Designing a minibinder against an Azospirillum HEPN domain protein

The target is a HEPN domain-containing protein from Azospirillum, and the sequence used here may represent just one domain of it.

Target sequence: MKGCGSMGLRVGPEAWLATASVDLRAGRACLSVPDPIVTAATYHCQQAAEKLVKAALVWLEIDVPRSHDIDSLVMRIPRDLPIRERLSPLGRFTAFATLYRYPGEAGDVSDEPTMEEVLGWLDEIETTLHSVSLIISAGTGPQS

Starting sequence of the 91-residue minibinder: MSEKVTAKDLRKILLEASKLPTAKEQMEYAEKELDKIPDKKDREKAKKVMRKMAREIQNKKRPVTEEEIDEHVEKAVELLEKNGVKVERNN

Structure prediction before any mutation:
Amino acid sequence: MKGCGSMGLRVGPEAWLATASVDLRAGRACLSVPDPIVTAATYHCQQAAEKLVKAALVWLEIDVPRSHDIDSLVMRIPRDLPIRERLSPLGRFTAFATLYRYPGEAGDVSDEPTMEEVLGWLDEIETTLHSVSLIISAGTGPQS
Amino acid sequence: MSEKVTAKDLRKILLEASKLPTAKEQMEYAEKELDKIPDKKDREKAKKVMRKMAREIQNKKRPVTEEEIDEHVEKAVELLEKNGVKVERNN
């Protein structure tokens, strides 16, 4: 256990998991209002997914780049670790950081996710968070 | 230019994209192929429709069958025609 006080204070994997959990809670809140804010919930899916992968990188003591490309983050995890396969589906959320942030074209084709899709994604990411949390808690210290 | 959006091309794009290992690669491939559509309005509508189809396939989280590809192509053609894009159904 390391104390604070050096300027090398590290953000632990649990801190990343906690912020991912906040994004999941925010995403669900966006869907709980009378006029659900589906695009905001979708953004929170991307944020939660990214933070889960970063939690795994920190746990494995792999440098965490400033990147929103979840596939590239997952690729930093050694291929032989089971946690990589658990995280790899999250890469498909990478585009959600930007796809729906700006006003869409009026009246034409909508490519926005449905509420049902986003609820499913929140459930998937939450299940993944639980799995990652268990791995980190049980495997205190495995590297590679 | 005389090139038109065809159901055959949409099917090929969706099928070949579905074989790529990541959603990023799938999206990049599909957009590169759809960039060949000369009319800007048709191109942007096709990108939105095909992004929606690709997302529905990705949500299955398993390899899709050719029947599922065909179902999504039919859905894509209907959405495009509903939104003013002429699609040749070449069969």

The site spans helical target residues, including Arg92, Phe96, Tyr100, Glu117 and Trp121, and a loop stretch from Glu105 to Pro113. All structures here are computed, so read every effect on binding as a prediction rather than a measurement. Each variant is built on and compared with the current lead, initially the starting design.

Problem: Is the target predicted to be bound less tightly after K48Q and R51F, in the binder's third helix?

Solution: Yes, much less tightly. Binder Lys48 originally rests against target Val109 and Asp111, while Arg51 touches target Leu99 and forms a salt bridge with Asp111. The variant has no reliable placement on the target. Removing positive charge beside an acidic loop is a plausible cause, though the mutations cannot be judged separately.

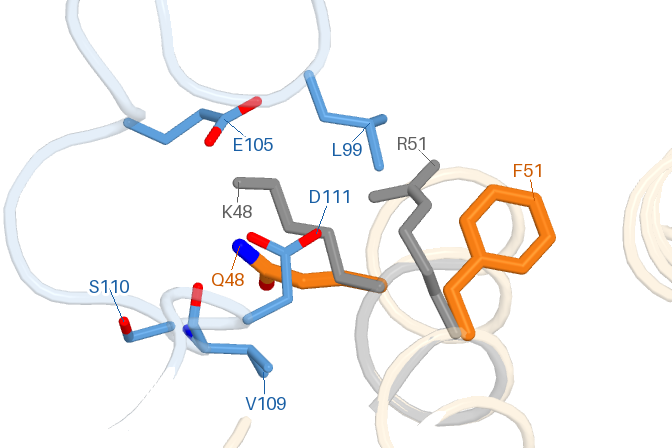
K48Q and R51F, overlaid on the earlier design's pose near target Leu99, Val109 and Asp111, with old side chains gray, new ones orange and target residues blue. Dashes in these pictures mark polar contacts in a single prediction; some don't hold up in repeat predictions, and the text doesn't count them.

Problem: Does Q58L, also in the third helix, leave predicted affinity intact?

Solution: It actually increases greatly, and this variant becomes the current lead. Binder Gln58 only grazes target Arg92, whereas leucine settles against target Phe96. Binder Met27 also gains contact with target Phe96 and Leu99, although binder Lys24 loses its salt bridge to target Asp69. Covering an aromatic ring with a nonpolar side chain probably outweighs that loss.

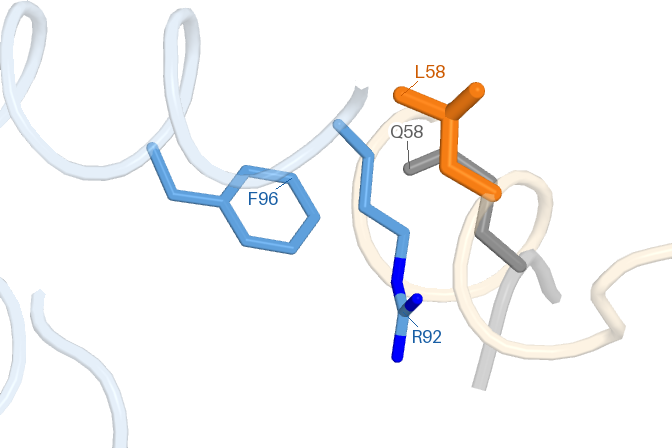
Q58L beside target Arg92 and Phe96.

Problem: Can you tell how modelled binding shifts, if at all, with M27L in the second helix and R55T in the third?

Solution: It shifts sharply downward. In the current lead, binder Arg55 lies against target Phe96, Tyr100, Pro113 and Trp121, hydrogen-bonds to Tyr100 and the Asp111 backbone, and pairs with Glu117. The variant finds no convincing pose. Threonine lacks arginine's reach and charge, but disturbing Met27's contact with target Phe96 and Leu99 may also matter.

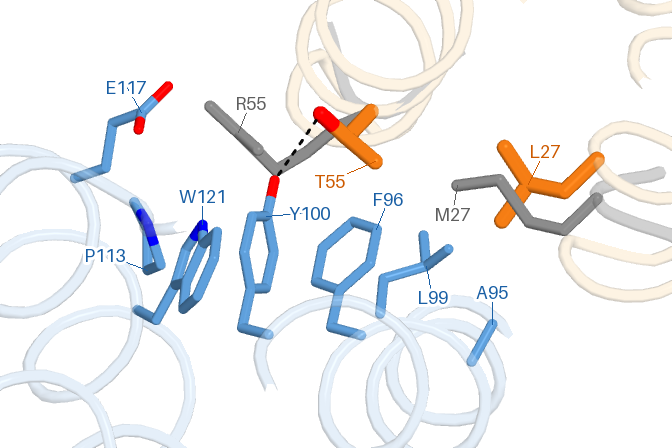
R55T and M27L near target Phe96, Leu99, Tyr100, Glu117 and Trp121.

Problem: Should we expect a looser hold on the target after R55M and N83Y?

Solution: Yes, a looser one. Binder Met55 still touches target Phe96, Pro113 and Trp121, but arginine's hydrogen bonds and salt bridge vanish, as does the bond from binder Asn59 to target Glu117. In the fourth helix, Tyr83 adds target Asp108 to the existing Val109 contact. Methionine seems to replace only the greasy part of arginine, though tyrosine's share in the result is unknown.

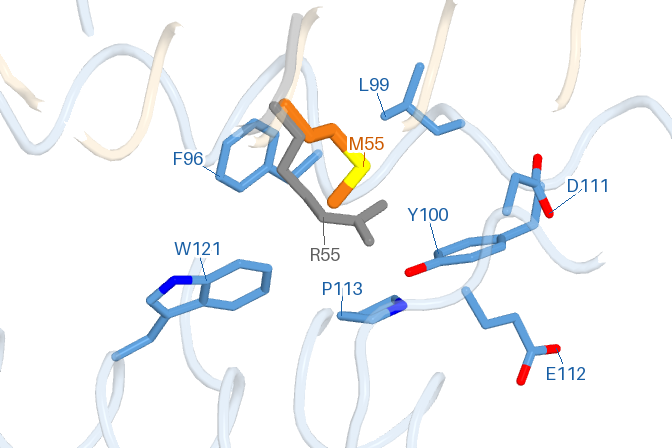
R55M among target Phe96, Tyr100, Asp111, Pro113 and Trp121.

Problem: Does computed affinity survive E44L and L58D, both in the third helix?

Solution: No, it drops steeply. Binder Glu44 has no lasting target contact, while Leu58 covers target Phe96, and with both replaced the binder cannot be placed with confidence. A charged aspartate is a poor partner for a nonpolar ring, making L58D the likelier, though unproven, cause.

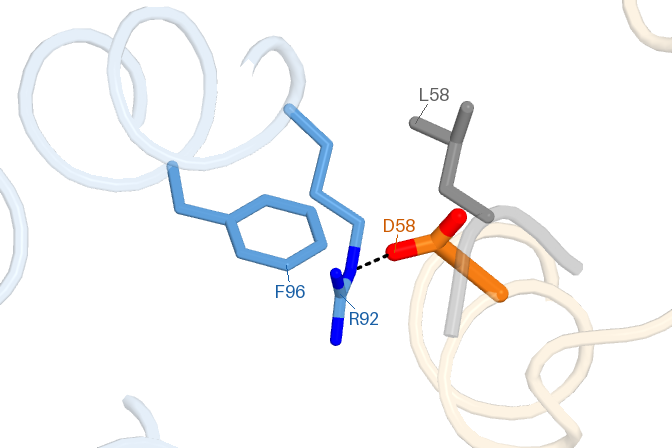
L58D beside target Arg92 and Phe96.

Problem: Which way, if any, does predicted binding move with L58H alone?

Solution: It moves far downward. Binder His58 leans on target Arg92 instead of Phe96, and binder Asn59 loses touch with Phe96 too. The flat, polar imidazole apparently cannot reproduce leucine's fit.

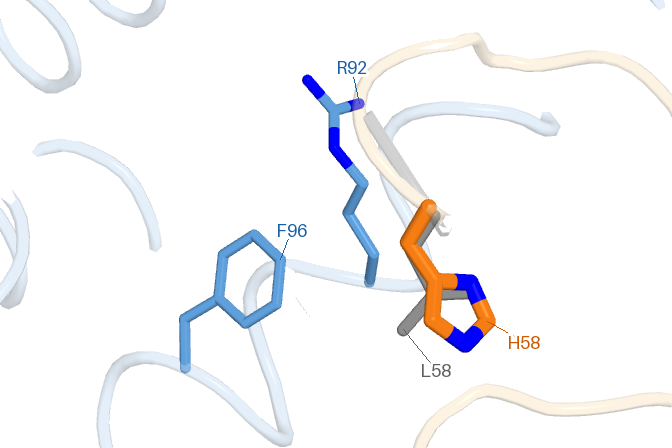
L58H with target Arg92 and Phe96.

Problem: Will the modelled complex be less tight after N59M, in the third helix?

Solution: Yes, far less tight. Binder Asn59 hydrogen-bonds to target Arg92, Glu117 and Trp121. Methionine rests against target Arg92, Phe93, Phe96 and Trp121 but keeps only a backbone hydrogen bond to Arg92, and binder Glu56 ends up near the like-charged target Glu117. Extra nonpolar contact does not seem to repay the lost polar network.

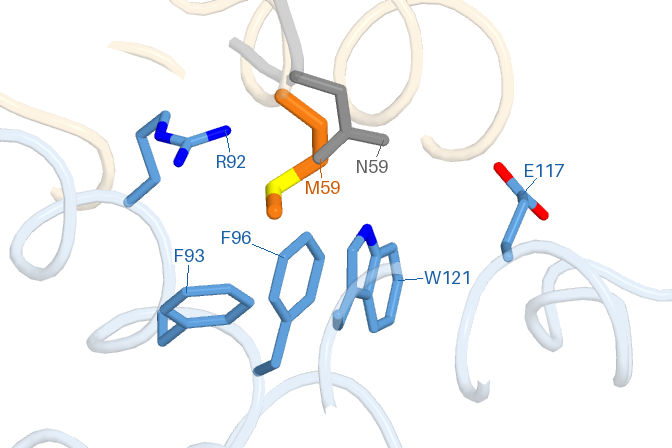
N59M among target Arg92, Phe93, Phe96, Glu117 and Trp121.

Problem: Do L58V and K61N, the latter in the loop after the third helix, preserve predicted affinity?

Solution: No, it falls a long way. Binder Val58 still reaches target Phe96 and also touches Arg92. Binder Lys61 lies along target Pro89, Arg92 and Glu124, forming a salt bridge with the last, whereas asparagine retains only Pro89. Binder Asn59 also loses its bond to target Glu117. Either shortened side chain could be loosening this end of the interface.

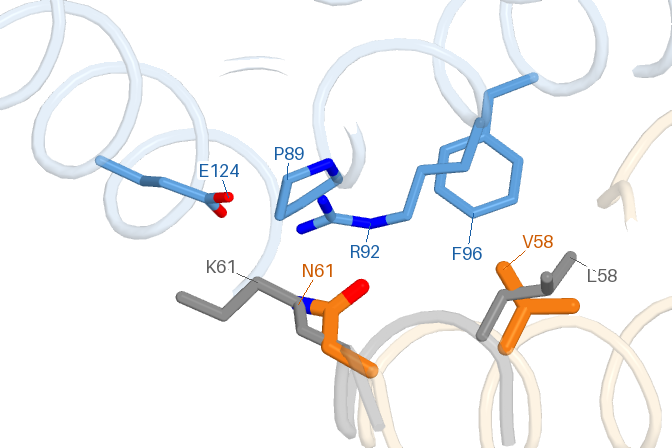
K61N and L58V near target Pro89, Arg92, Phe96 and Glu124.

Problem: How does computed binding respond to T22H, in the loop before the second helix, together with A54I in the third?

Solution: It shifts upward, and the current lead now carries both mutations alongside Q58L. Binder His22 touches target Asp71 just as threonine does, and neither alanine nor isoleucine at 54 steadily meets the target. Binder Met27 and Asn59 even lose contact with target Phe96. The contacts do not explain the gain.

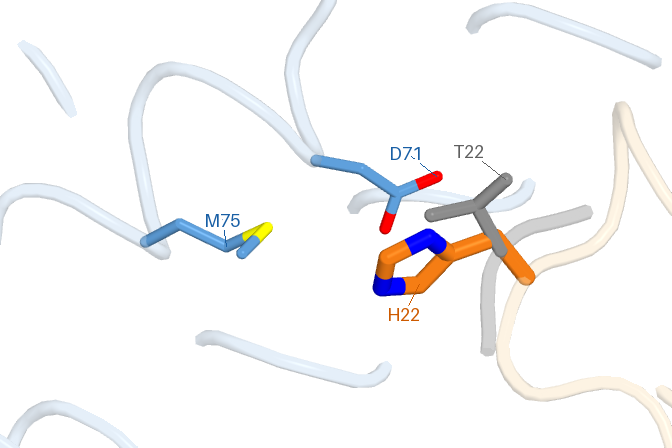
T22H beside target Asp71 and Met75.

Problem: Is the target expected to be held less tightly after K24N in the second helix and K52Y in the third?

Solution: Yes, much less tightly. Binder Lys24 and Lys52 merely brush target Ala95 and Ser110, respectively, yet the variant has no dependable pose. Such slight contacts cannot account for so large an effect.

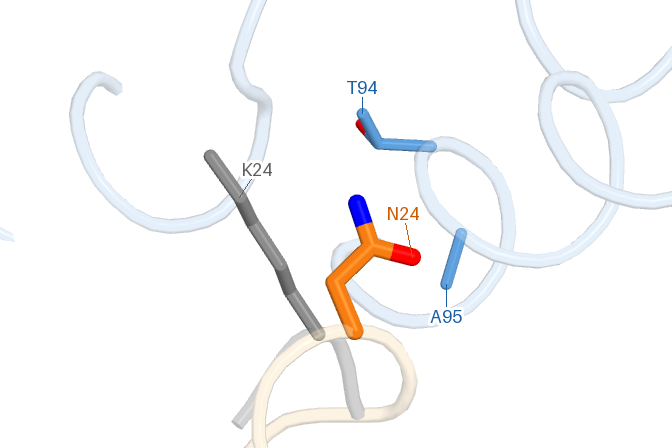
K24N, superimposed on the earlier design's pose, near target Thr94 and Ala95.

Problem: Is modelled affinity intact with K52Q and N83A?

Solution: Yes, it is about the same, and the current lead stays. Binder Gln52 skims target Ser110 as lysine does, while Ala83 largely withdraws from target Val109. Binder Lys48 gains hydrogen bonds to the backbone of target Glu105 and Val109, which may compensate. Neither Lys52 nor Asn83 appears essential.

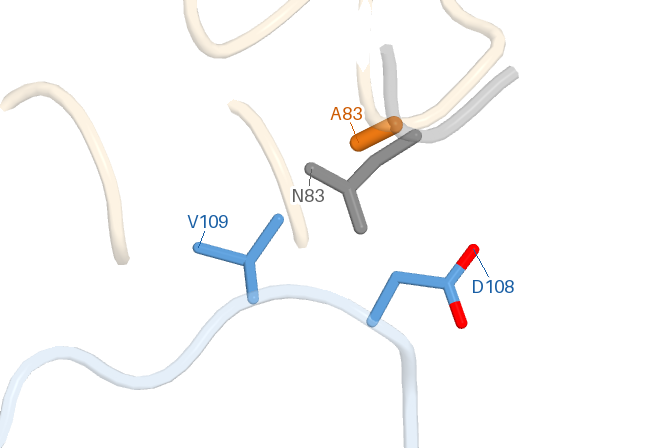
N83A near target Asp108 and Val109.

Problem: What shift, if any, is predicted for R55I?

Solution: A large one, downward. Binder Ile55 touches only target Phe96, giving up the bonds to target Tyr100, Asp111 and Glu117 and the contact with Pro113 and Trp121. This mutation comes alone, so it shows that arginine matters here, presumably for both its length and its charged tip.

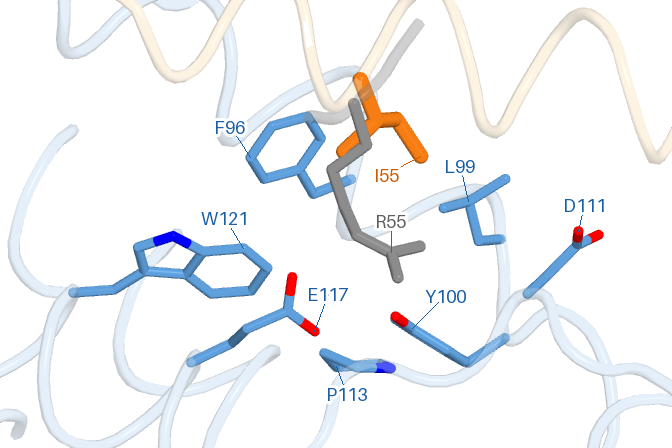
R55I among target Phe96, Tyr100, Asp111, Glu117 and Trp121.

Problem: Will predicted binding be weaker after K61G?

Solution: Yes, weaker. Glycine has no side chain to replace binder Lys61's packing on target Pro89 and Arg92 or its salt bridge to Glu124. Those losses are the likely cause, and a new bond from binder Lys48 to the target Val109 backbone does not make up for them.

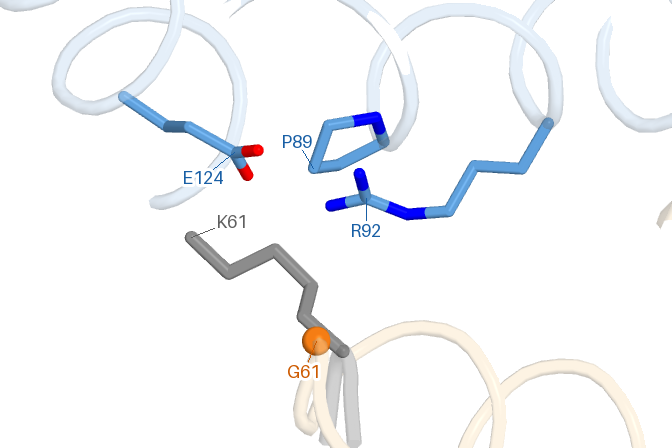
K61G near target Pro89, Arg92 and Glu124.

Problem: Do H22T and M27Y leave computed affinity where it is?

Solution: Yes, roughly, so neither is adopted. The binder's restored Thr22 still touches target Asp71, and Tyr27 extends methionine's contact with target Leu99 to Ala95 and Phe96. Histidine at 22 may be dispensable, or tyrosine's broader packing may offset its removal.

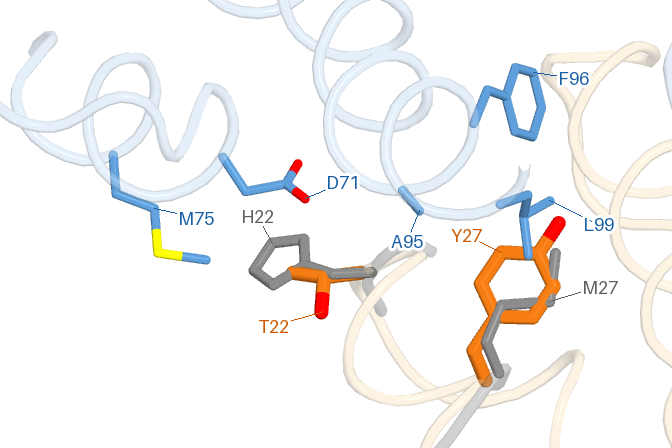
M27Y and H22T near target Asp71, Ala95, Phe96 and Leu99.

Problem: Can you say where modelled binding goes with L58F?

Solution: It goes steeply down. Like histidine, binder Phe58 meets target Arg92 instead of Phe96, and binder Arg55 stops packing against target Tyr100. Being hydrophobic is evidently not enough, and the spot seems to suit leucine's shape better than a ring.

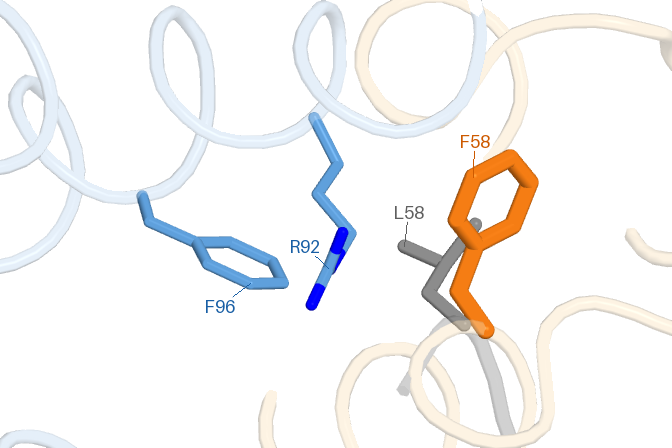
L58F beside target Arg92 and Phe96.

Problem: Is a less tightly bound target expected after M27H and N59D?

Solution: Yes, less tightly bound. Binder His27 lets go of target Leu99. Binder Asp59 keeps the hydrogen bond to target Trp121 and forms a salt bridge with Arg92, but puts negative charge beside Glu117, and binder Leu58 slips off target Phe96. Neutral asparagine probably suits a position between opposite charges better, although M27H may share the cost.

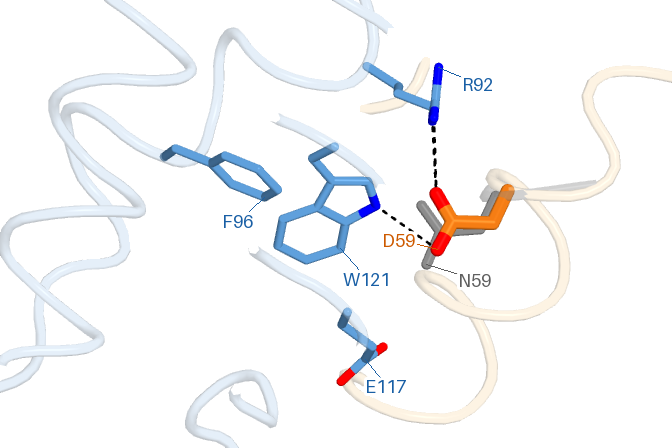
N59D among target Arg92, Phe96, Glu117 and Trp121.

Problem: Does predicted affinity hold up under R51K and L58F?

Solution: No, it drops heavily. Binder Lys51 stays on target Leu99 but loses the salt bridge to Asp111, and Phe58 again trades target Phe96 for Arg92. Since L58F alone is already very costly, we cannot tell what R51K contributes.

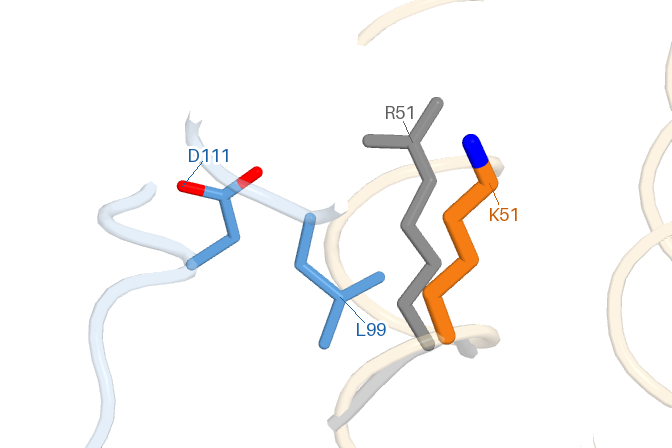
R51K near target Leu99 and Asp111.

Problem: How, if at all, does computed binding shift with R55F and N59K?

Solution: It shifts strongly downward. The variant has no trustworthy pose, having replaced both binder residues that bond to target Glu117. Phenylalanine cannot supply arginine's hydrogen bonds, and lysine may be repelled by target Arg92, but their effects are not separable.

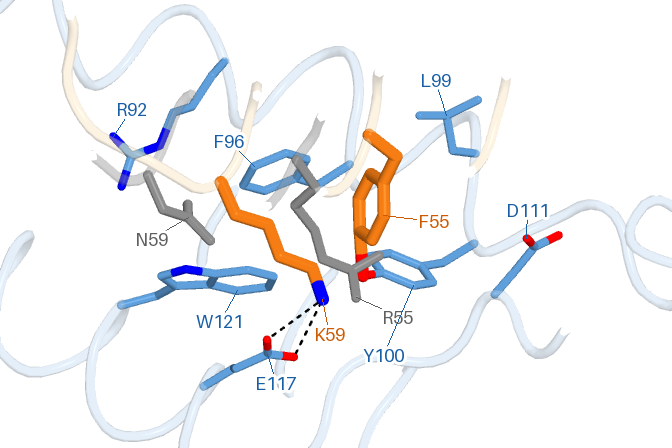
R55F and N59K near target Arg92, Phe96, Tyr100, Glu117 and Trp121.

The best design overall carries T22H, A54I and Q58L. It has a confidently modelled interface and is predicted to bind far better than the start.

Final sequence: MSEKVTAKDLRKILLEASKLPHAKEQMEYAEKELDKIPDKKDREKAKKVMRKMIREILNKKRPVTEEEIDEHVEKAVELLEKNGVKVERNN

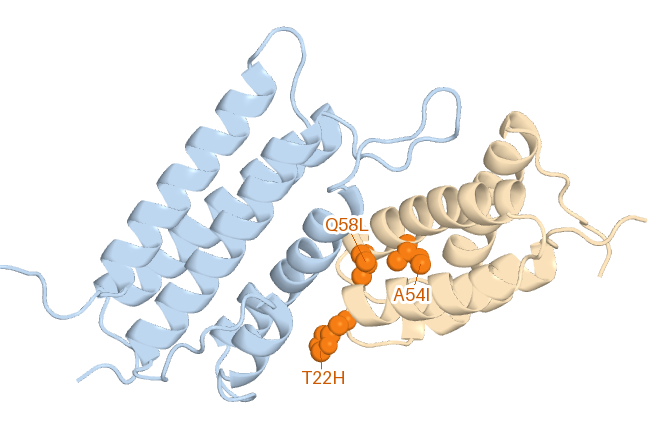
The whole final complex, with the target pale blue, the binder pale orange and the side chains that differ from the start as orange spheres.

So what does this target want? The predictions favor a binder whose third helix presents arginine at 55, reaching across target Phe96 and Trp121 to Tyr100, Asp111 and Glu117. They favor leucine at 58 on target Phe96, neutral asparagine at 59 bonding to target Arg92, Glu117 and Trp121, and lysine just beyond the helix at 61, paired with target Glu124. Binder Lys48 and Arg51, beside target Asp111, look worth keeping, though neither is tested alone. The same caution applies to the benefit of binder His22 and Ile54, and to the apparent tolerance for tyrosine at 27, glutamine at 52 and alanine at 83. The predictions argue against rings at 58, against removing the side chain at 61, and against trading the polar bonds of 55 or 59 for nonpolar contact.